# Mutating a minibinder at its target interface

The target is a T9SS type A sorting domain-containing protein from Phaeodactylibacter xiamenensis.

Target sequence: MPTSTAEEEQAEASATAFPNPFQERFSLSLRPGWLPVDAWLEVYDAVGRRVRRQPLRAGVNSVELSRQPGGVYVWRVVQRGQVLGVGKIVKW

Starting binder sequence: DFFFFNRKMLLFLIRIFLANPSAGSFNGITREELAEIIRDYAREGGLDAEEAERFLRLLERRR

Folding the sequences together gives this model.
């Protein structure tokens, strides 16, 4: 039996964000070959307010936060109610 | 001063670190930061103290 489980596959899975820190925008790179049907990026500020929600496309997605203040942001990737990615990113 | 935003995100991160016992961080979030998020969420009433303790013990297991 493979030692890979749904948890390990999710650990490698859905997304990374760069650059960190970023100035106006960052890129969210999705796992190669993953098709993000009904998948969304959500970005939250440090007090939990959702400041951005956008649909995802395969590959690299540009995320604009130029109108948001500098600070810590948390992002998540959600597909059909399932959280498939989470990360922290810092804006200048 | 970063706060947990909901239970699903917390559980996702806990599962990541349980599945990767040697990992110190994931997507810019360290085990230590996650522990602090759990404590903060419990302090604010989003997690009872027993559940928070259970999650914190899971994070301390790196094997």
């Amino acid at each position: 039996m493979p030692t890979s489980t749904a948890e390990e596959e999710q650990a490698e899975a859905s997304a990374t964000a760069f650059p960190n820190p970023f100035q106006e925008r960052f890129s969210l790179s999705l796992r190669p070959g993953w098709l993000p049907v009904d998948a969304w990026l959500e970005v939250y500020d440090a007090v939990g307010r959702r400041v951005r929600r956008q649909p995802l496309r395969a590959g690299v997605n540009s995320v604009e936060l130029s109108r948001q203040p500098g600070g810590v942001y948390v992002w998540r990737v959600v597909q059909r109610g399932q959280v498939l990615g989470v990360g922290k990113i810092v804006k200048w | 001063d970063f706060f947990f935003f909901n239970r699903k995100m917390l559980l996702f991160l806990i599962r990541i670190f349980l599945a990767n016992p040697s990992a110190g961080s994931f997507n810019g979030i360290t085990r230590e930061e996650l522990a602090e998020i759990i404590r903060d969420y419990a302090r604010e009433g989003g997690l009872d103290a027993e559940e928070a303790e259970r999650f914190l013990r899971l994070l301390e297991r790196r094997r």

All structures and mutation effects described here are computational predictions, not measurements.

## The first helix and the loops on either side

The first mutant combines L10I and F12Y in the binder's first helix. Leu10 has no consistent contact with the target, while Phe12 lies along a target strand, against Val83, Leu84, Gly85 and Val86. The modelled interaction gets stronger, and this mutant becomes the working design. Tyr12 keeps the packing and adds a hydrogen bond to the backbone of target Leu84, Ile10 makes no lasting contact, and binder Phe4 now meets target Tyr44. The tyrosine hydroxyl is a plausible source of the gain, although neither mutation is tested alone.

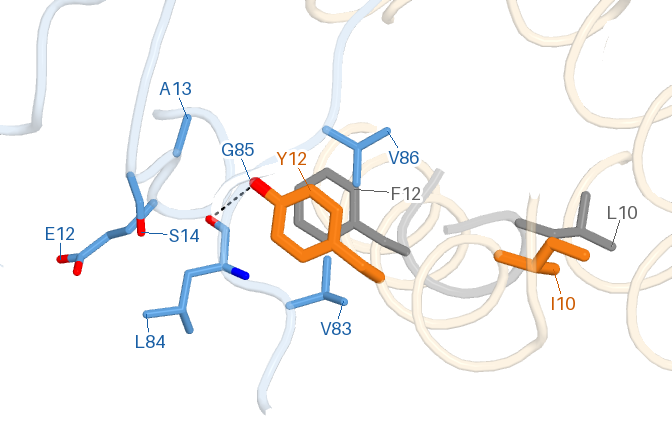
F12Y and L10I, with old side chains in gray, new ones in orange and target residues, including Val83 to Val86, in blue. Each close-up shows one of several predicted models, with close polar atoms joined by dashes; only those that persist from model to model count as bonds in the text.

G28S adds a side chain in the loop after the first helix, where the backbone of Gly28 hydrogen-bonds to target Lys88. The mutation is predicted to be severely damaging. The binder can no longer be placed reliably on the target, perhaps because the loop needs glycine's small size or its unusual backbone angles.

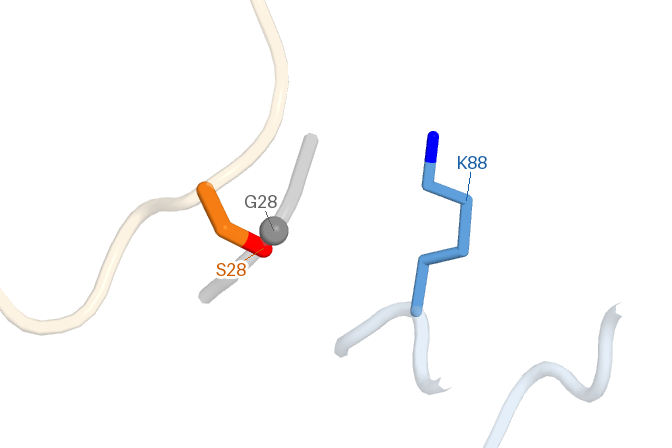
G28S overlaid on the working design's pose, beside target Lys88.

In the first helix, L13F enlarges a leucine that rests on target Val86. The modelled interaction gets weaker. Phe13 still reaches that valine, but the binder shifts and its Tyr12 loses contact with target Val83. The ring probably needs more room than this site offers.

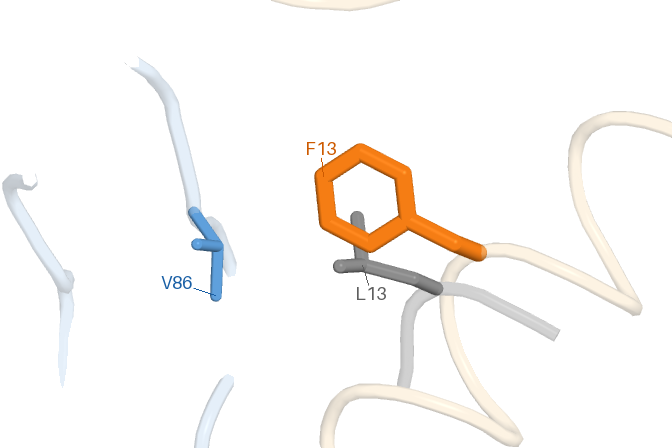
L13F beside target Val86.

F4Y adds a hydroxyl in the binder's N-terminal loop, where Phe4 sits against target Tyr44, Gly48 and Val74. The change is predicted to be tolerated but brings no gain, so the working design keeps Phe4. Tyr4 only grazes target Gly48 and Val74, suggesting some latitude in how closely this ring must pack.

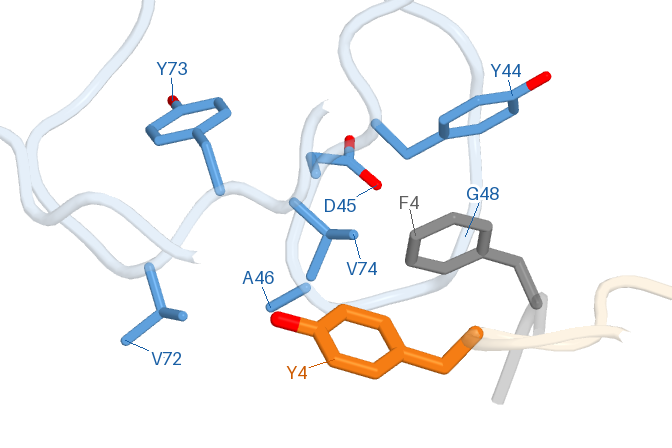
F4Y with nearby target residues, including Tyr44, Gly48 and Val74.

N27M replaces an asparagine in the loop between the first two helices. Asn27 hydrogen-bonds to the backbone of target Ala15 and Val86, lies against Trp75 and shares a main-chain hydrogen bond with Lys88. The mutation is predicted to impair binding greatly, and no dependable binding arrangement emerges. Methionine lacks the amide that both donates and accepts hydrogen bonds, so it probably cannot fasten the loop to the target's strands.

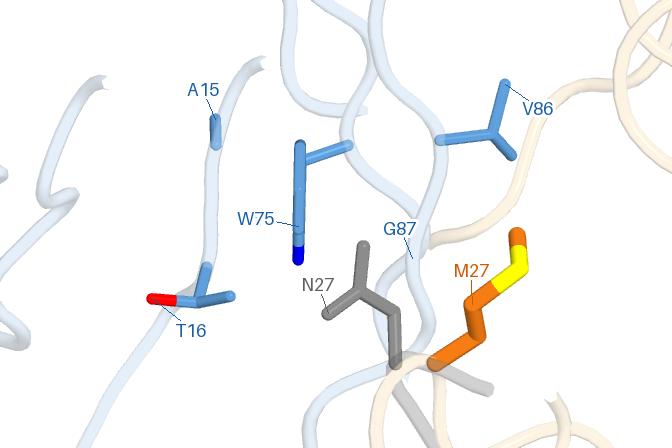
N27M overlaid on the working design's pose, with target Ala15, Thr16, Trp75, Val86 and Gly87.

The next mutant pairs Y12M with G28Q. Binder Tyr12 covers target Val83 to Val86 and bonds to the Leu84 backbone, while binder Gly28 bonds to target Lys88. The modelled interaction gets much weaker, leaving the binder's position uncertain. Given the result for G28S, losing glycine may be enough to explain this, and the cost of losing the ring cannot be separated out.

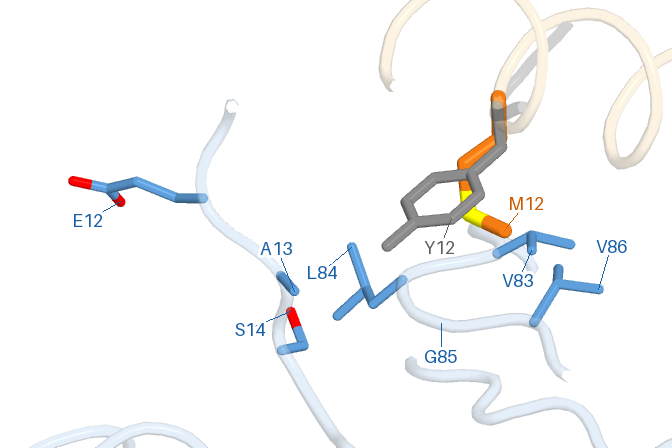
Y12M overlaid on the working design's pose, with target residues including Val83 to Val86.

## The N-terminal loop and the helix surface

F5A cuts a loop residue that contacts target Val74 down to a methyl side chain. This is predicted to be damaging. Ala5 makes no lasting contact, the binder moves, and its Phe4 also loses target Val74. Alanine seems too small to cover this hydrophobic patch and support its neighbor.

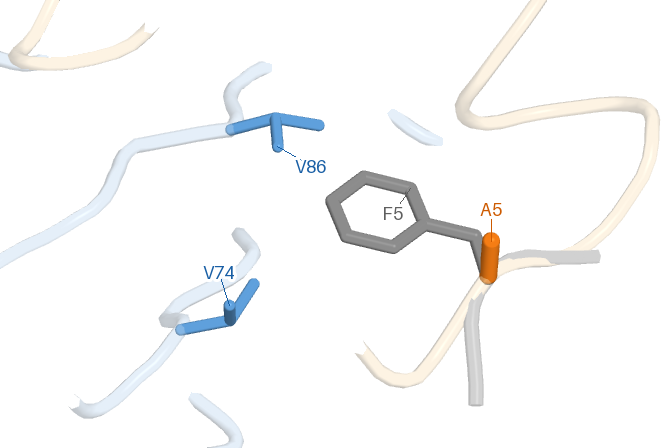
F5A with target Val74 and Val86.

F2L and N6S alter the same loop, where Phe2 has no regular partner on the target and Asn6 just brushes target Arg76. The modelled interaction is essentially unchanged, and neither mutation is kept. Leu2 and Ser6 engage the target as little as their predecessors, so there is apparently little gained or lost.

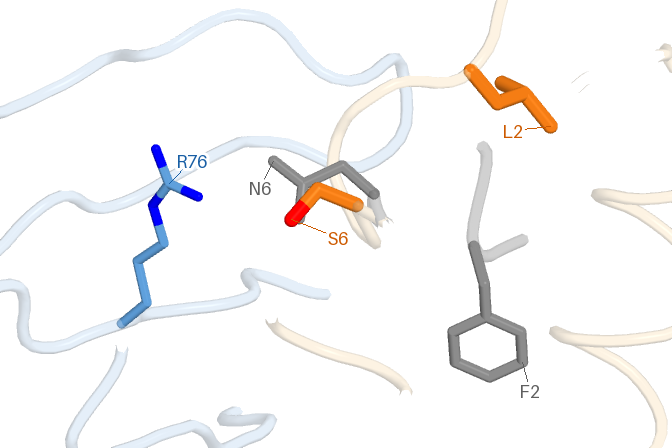
F2L and N6S near target Arg76, with the previous binder overlaid on the mutant's pose.

I16V shortens a first-helix residue in light contact with target Ala11 and Glu12. Predicted binding stays about the same, and Ile16 remains. Val16 skims only target Glu12, consistent with a peripheral position where one methyl group matters little.

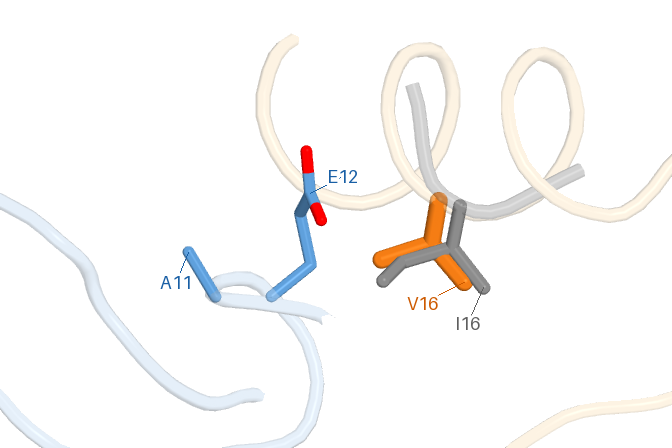
I16V with target Ala11 and Glu12.

Back in the N-terminal loop, F4L removes the ring lying on target Tyr44, Gly48 and Val74, while N6Q lengthens the side chain that brushes target Arg76. Together they are predicted to be highly damaging. No well-defined complex results. Because tyrosine is tolerated at position 4 and serine at position 6, loss of the aromatic ring is a reasonable suspect, but glutamine may also contribute.

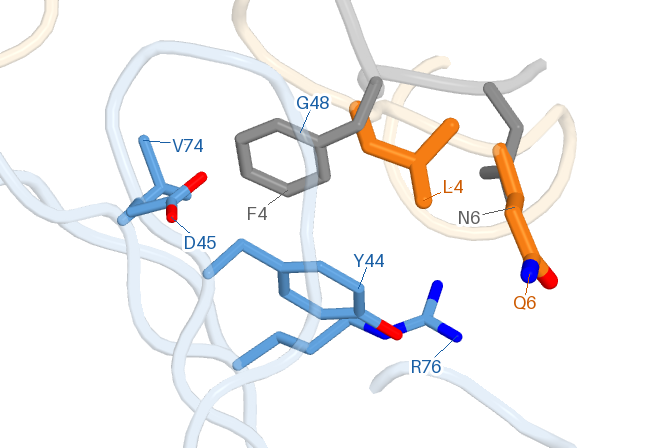
F4L and N6Q with target Tyr44, Asp45, Gly48, Val74 and Arg76.

L13K puts lysine in place of the helix leucine that touches target Val86. The modelled interaction weakens sharply, and the binder finds no reliable placement. Burying a charge against valine is probably costly. Taken with L13F, this suggests that the site needs both a nonpolar side chain and a suitable shape.

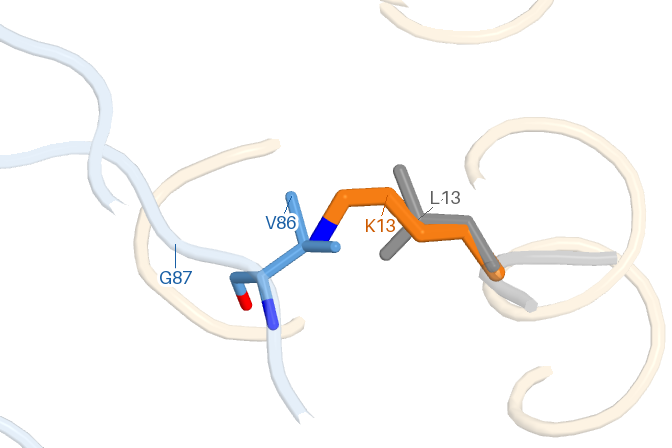
L13K overlaid on the working design's pose, with target Val86 and Gly87.

## Around target Arg76, Lys88 and Val74, and the interface rim

N6D turns the amide of binder Asn6, which barely reaches target Arg76, into a carboxylate of similar size. The mutation is predicted to improve binding and joins the working design. Asp6 forms a salt bridge with the arginine. Since neutral asparagine and serine behave alike here, the complementary charge is the likely benefit.

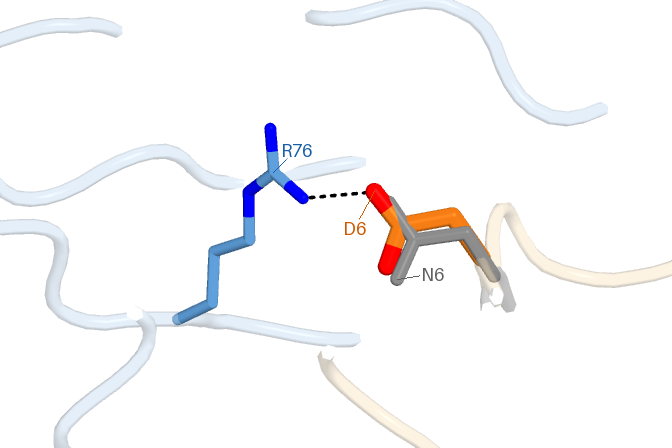
N6D beside target Arg76.

D6Y and I29V change two binder loops at once. Asp6 pairs with target Arg76, and Ile29 nestles against target Gly87 and Lys88. This mutant is predicted to impair binding severely, and its contacts cannot be assigned with confidence. Tyrosine cannot form the salt bridge and valine offers less packing surface, so either or both may be responsible.

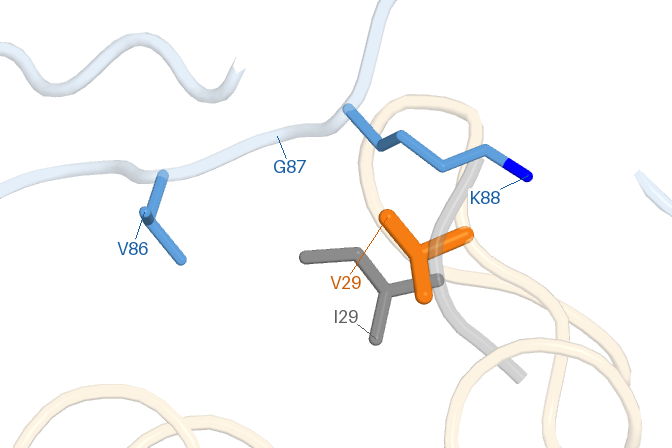
I29V with target Val86, Gly87 and Lys88.

N20K introduces a positive charge in the loop just past the first helix, where Asn20 lightly touches target Glu12. The mutation is predicted to be tolerated, without benefit, and is not carried forward. Lys20 finds no stable partner despite the acidic target residues nearby, so proximity to opposite charges appears to be insufficient.

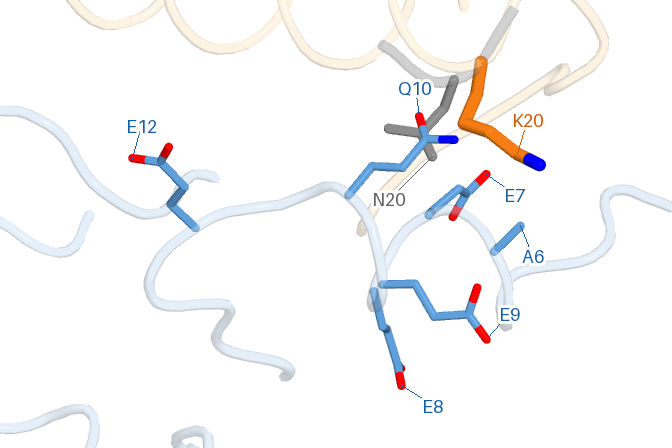
N20K with target Ala6 to Gln10 and Glu12.

F5L exchanges the N-terminal loop's Phe5, which leans on target Val74, for a branched aliphatic residue. This is predicted to be advantageous, and the working design takes Leu5. Leucine touches the same valine, so the contacts alone do not explain the gain. It may fit more comfortably than phenylalanine while retaining the bulk that alanine lacks.

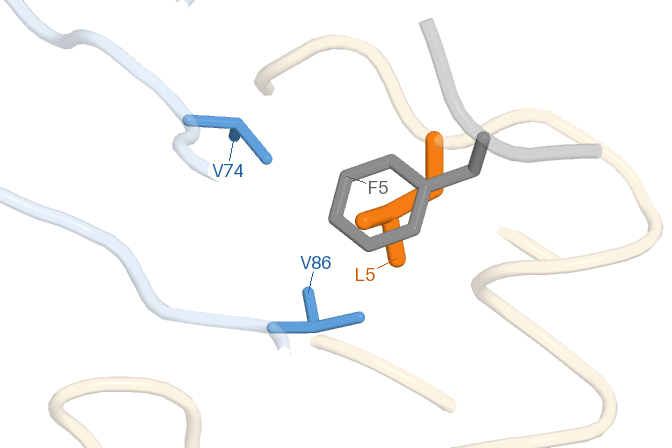
F5L with target Val74 and Val86.

I16Q places a polar residue on the first helix, where Ile16 now has no persistent target contact. The modelled interaction holds about level, and the working design stays as it is. Gln16 is equally unengaged, which fits the earlier tolerance of valine.

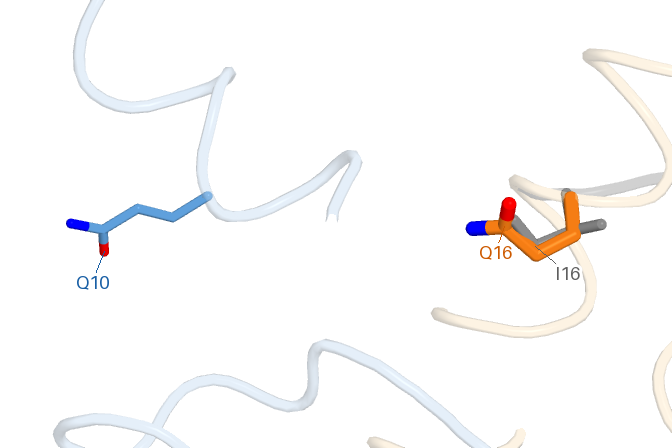
I16Q with target Gln10.

## The interface as a whole

The best design carries F5L, N6D, L10I and F12Y. Its interface is predicted with confidence, and its modelled interaction is much stronger than that of the starting binder.

Final binder sequence: DFFFLDRKMILYLIRIFLANPSAGSFNGITREELAEIIRDYAREGGLDAEEAERFLRLLERRR

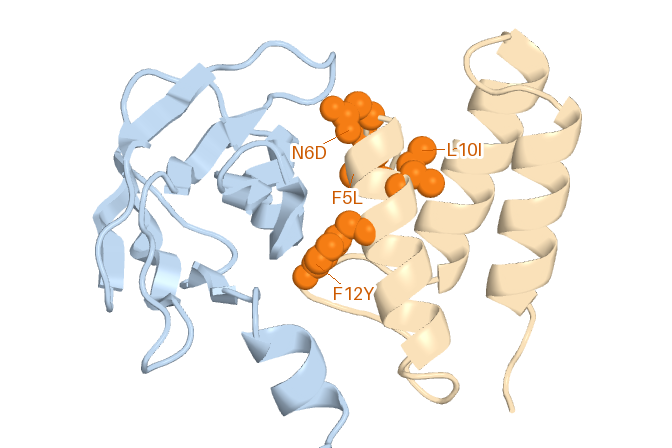
The final complex, with the target in pale blue, the binder in pale orange and the side chains changed by F5L, N6D, L10I and F12Y as orange spheres.

The predictions favor a binder that covers the target's strands with well-fitted hydrophobic side chains. These include an aromatic residue at position 4 near target Tyr44 and Gly48, leucine at 5 on target Val74, and leucine at 13 on target Val86. Binder Phe3, Met9, Phe26 and Ile29 extend the packing, although their individual contributions are untested.

Among polar contacts, the predictions favor binder Asp6 opposite target Arg76, Asn27 and Gly28 hydrogen-bonded to the target's strands, and probably Tyr12 bonded to the backbone of target Leu84. Binder Lys8 also bonds to the backbone of target Gly81, and binder Glu33 forms a salt bridge with target Lys88, though neither is varied. Binder positions 2, 16 and 20 accept the substitutions tried. The changes to avoid are a side chain at position 28, loss of the amide at 27, a bulky ring or positive charge at 13, and a residue as small as alanine at 5.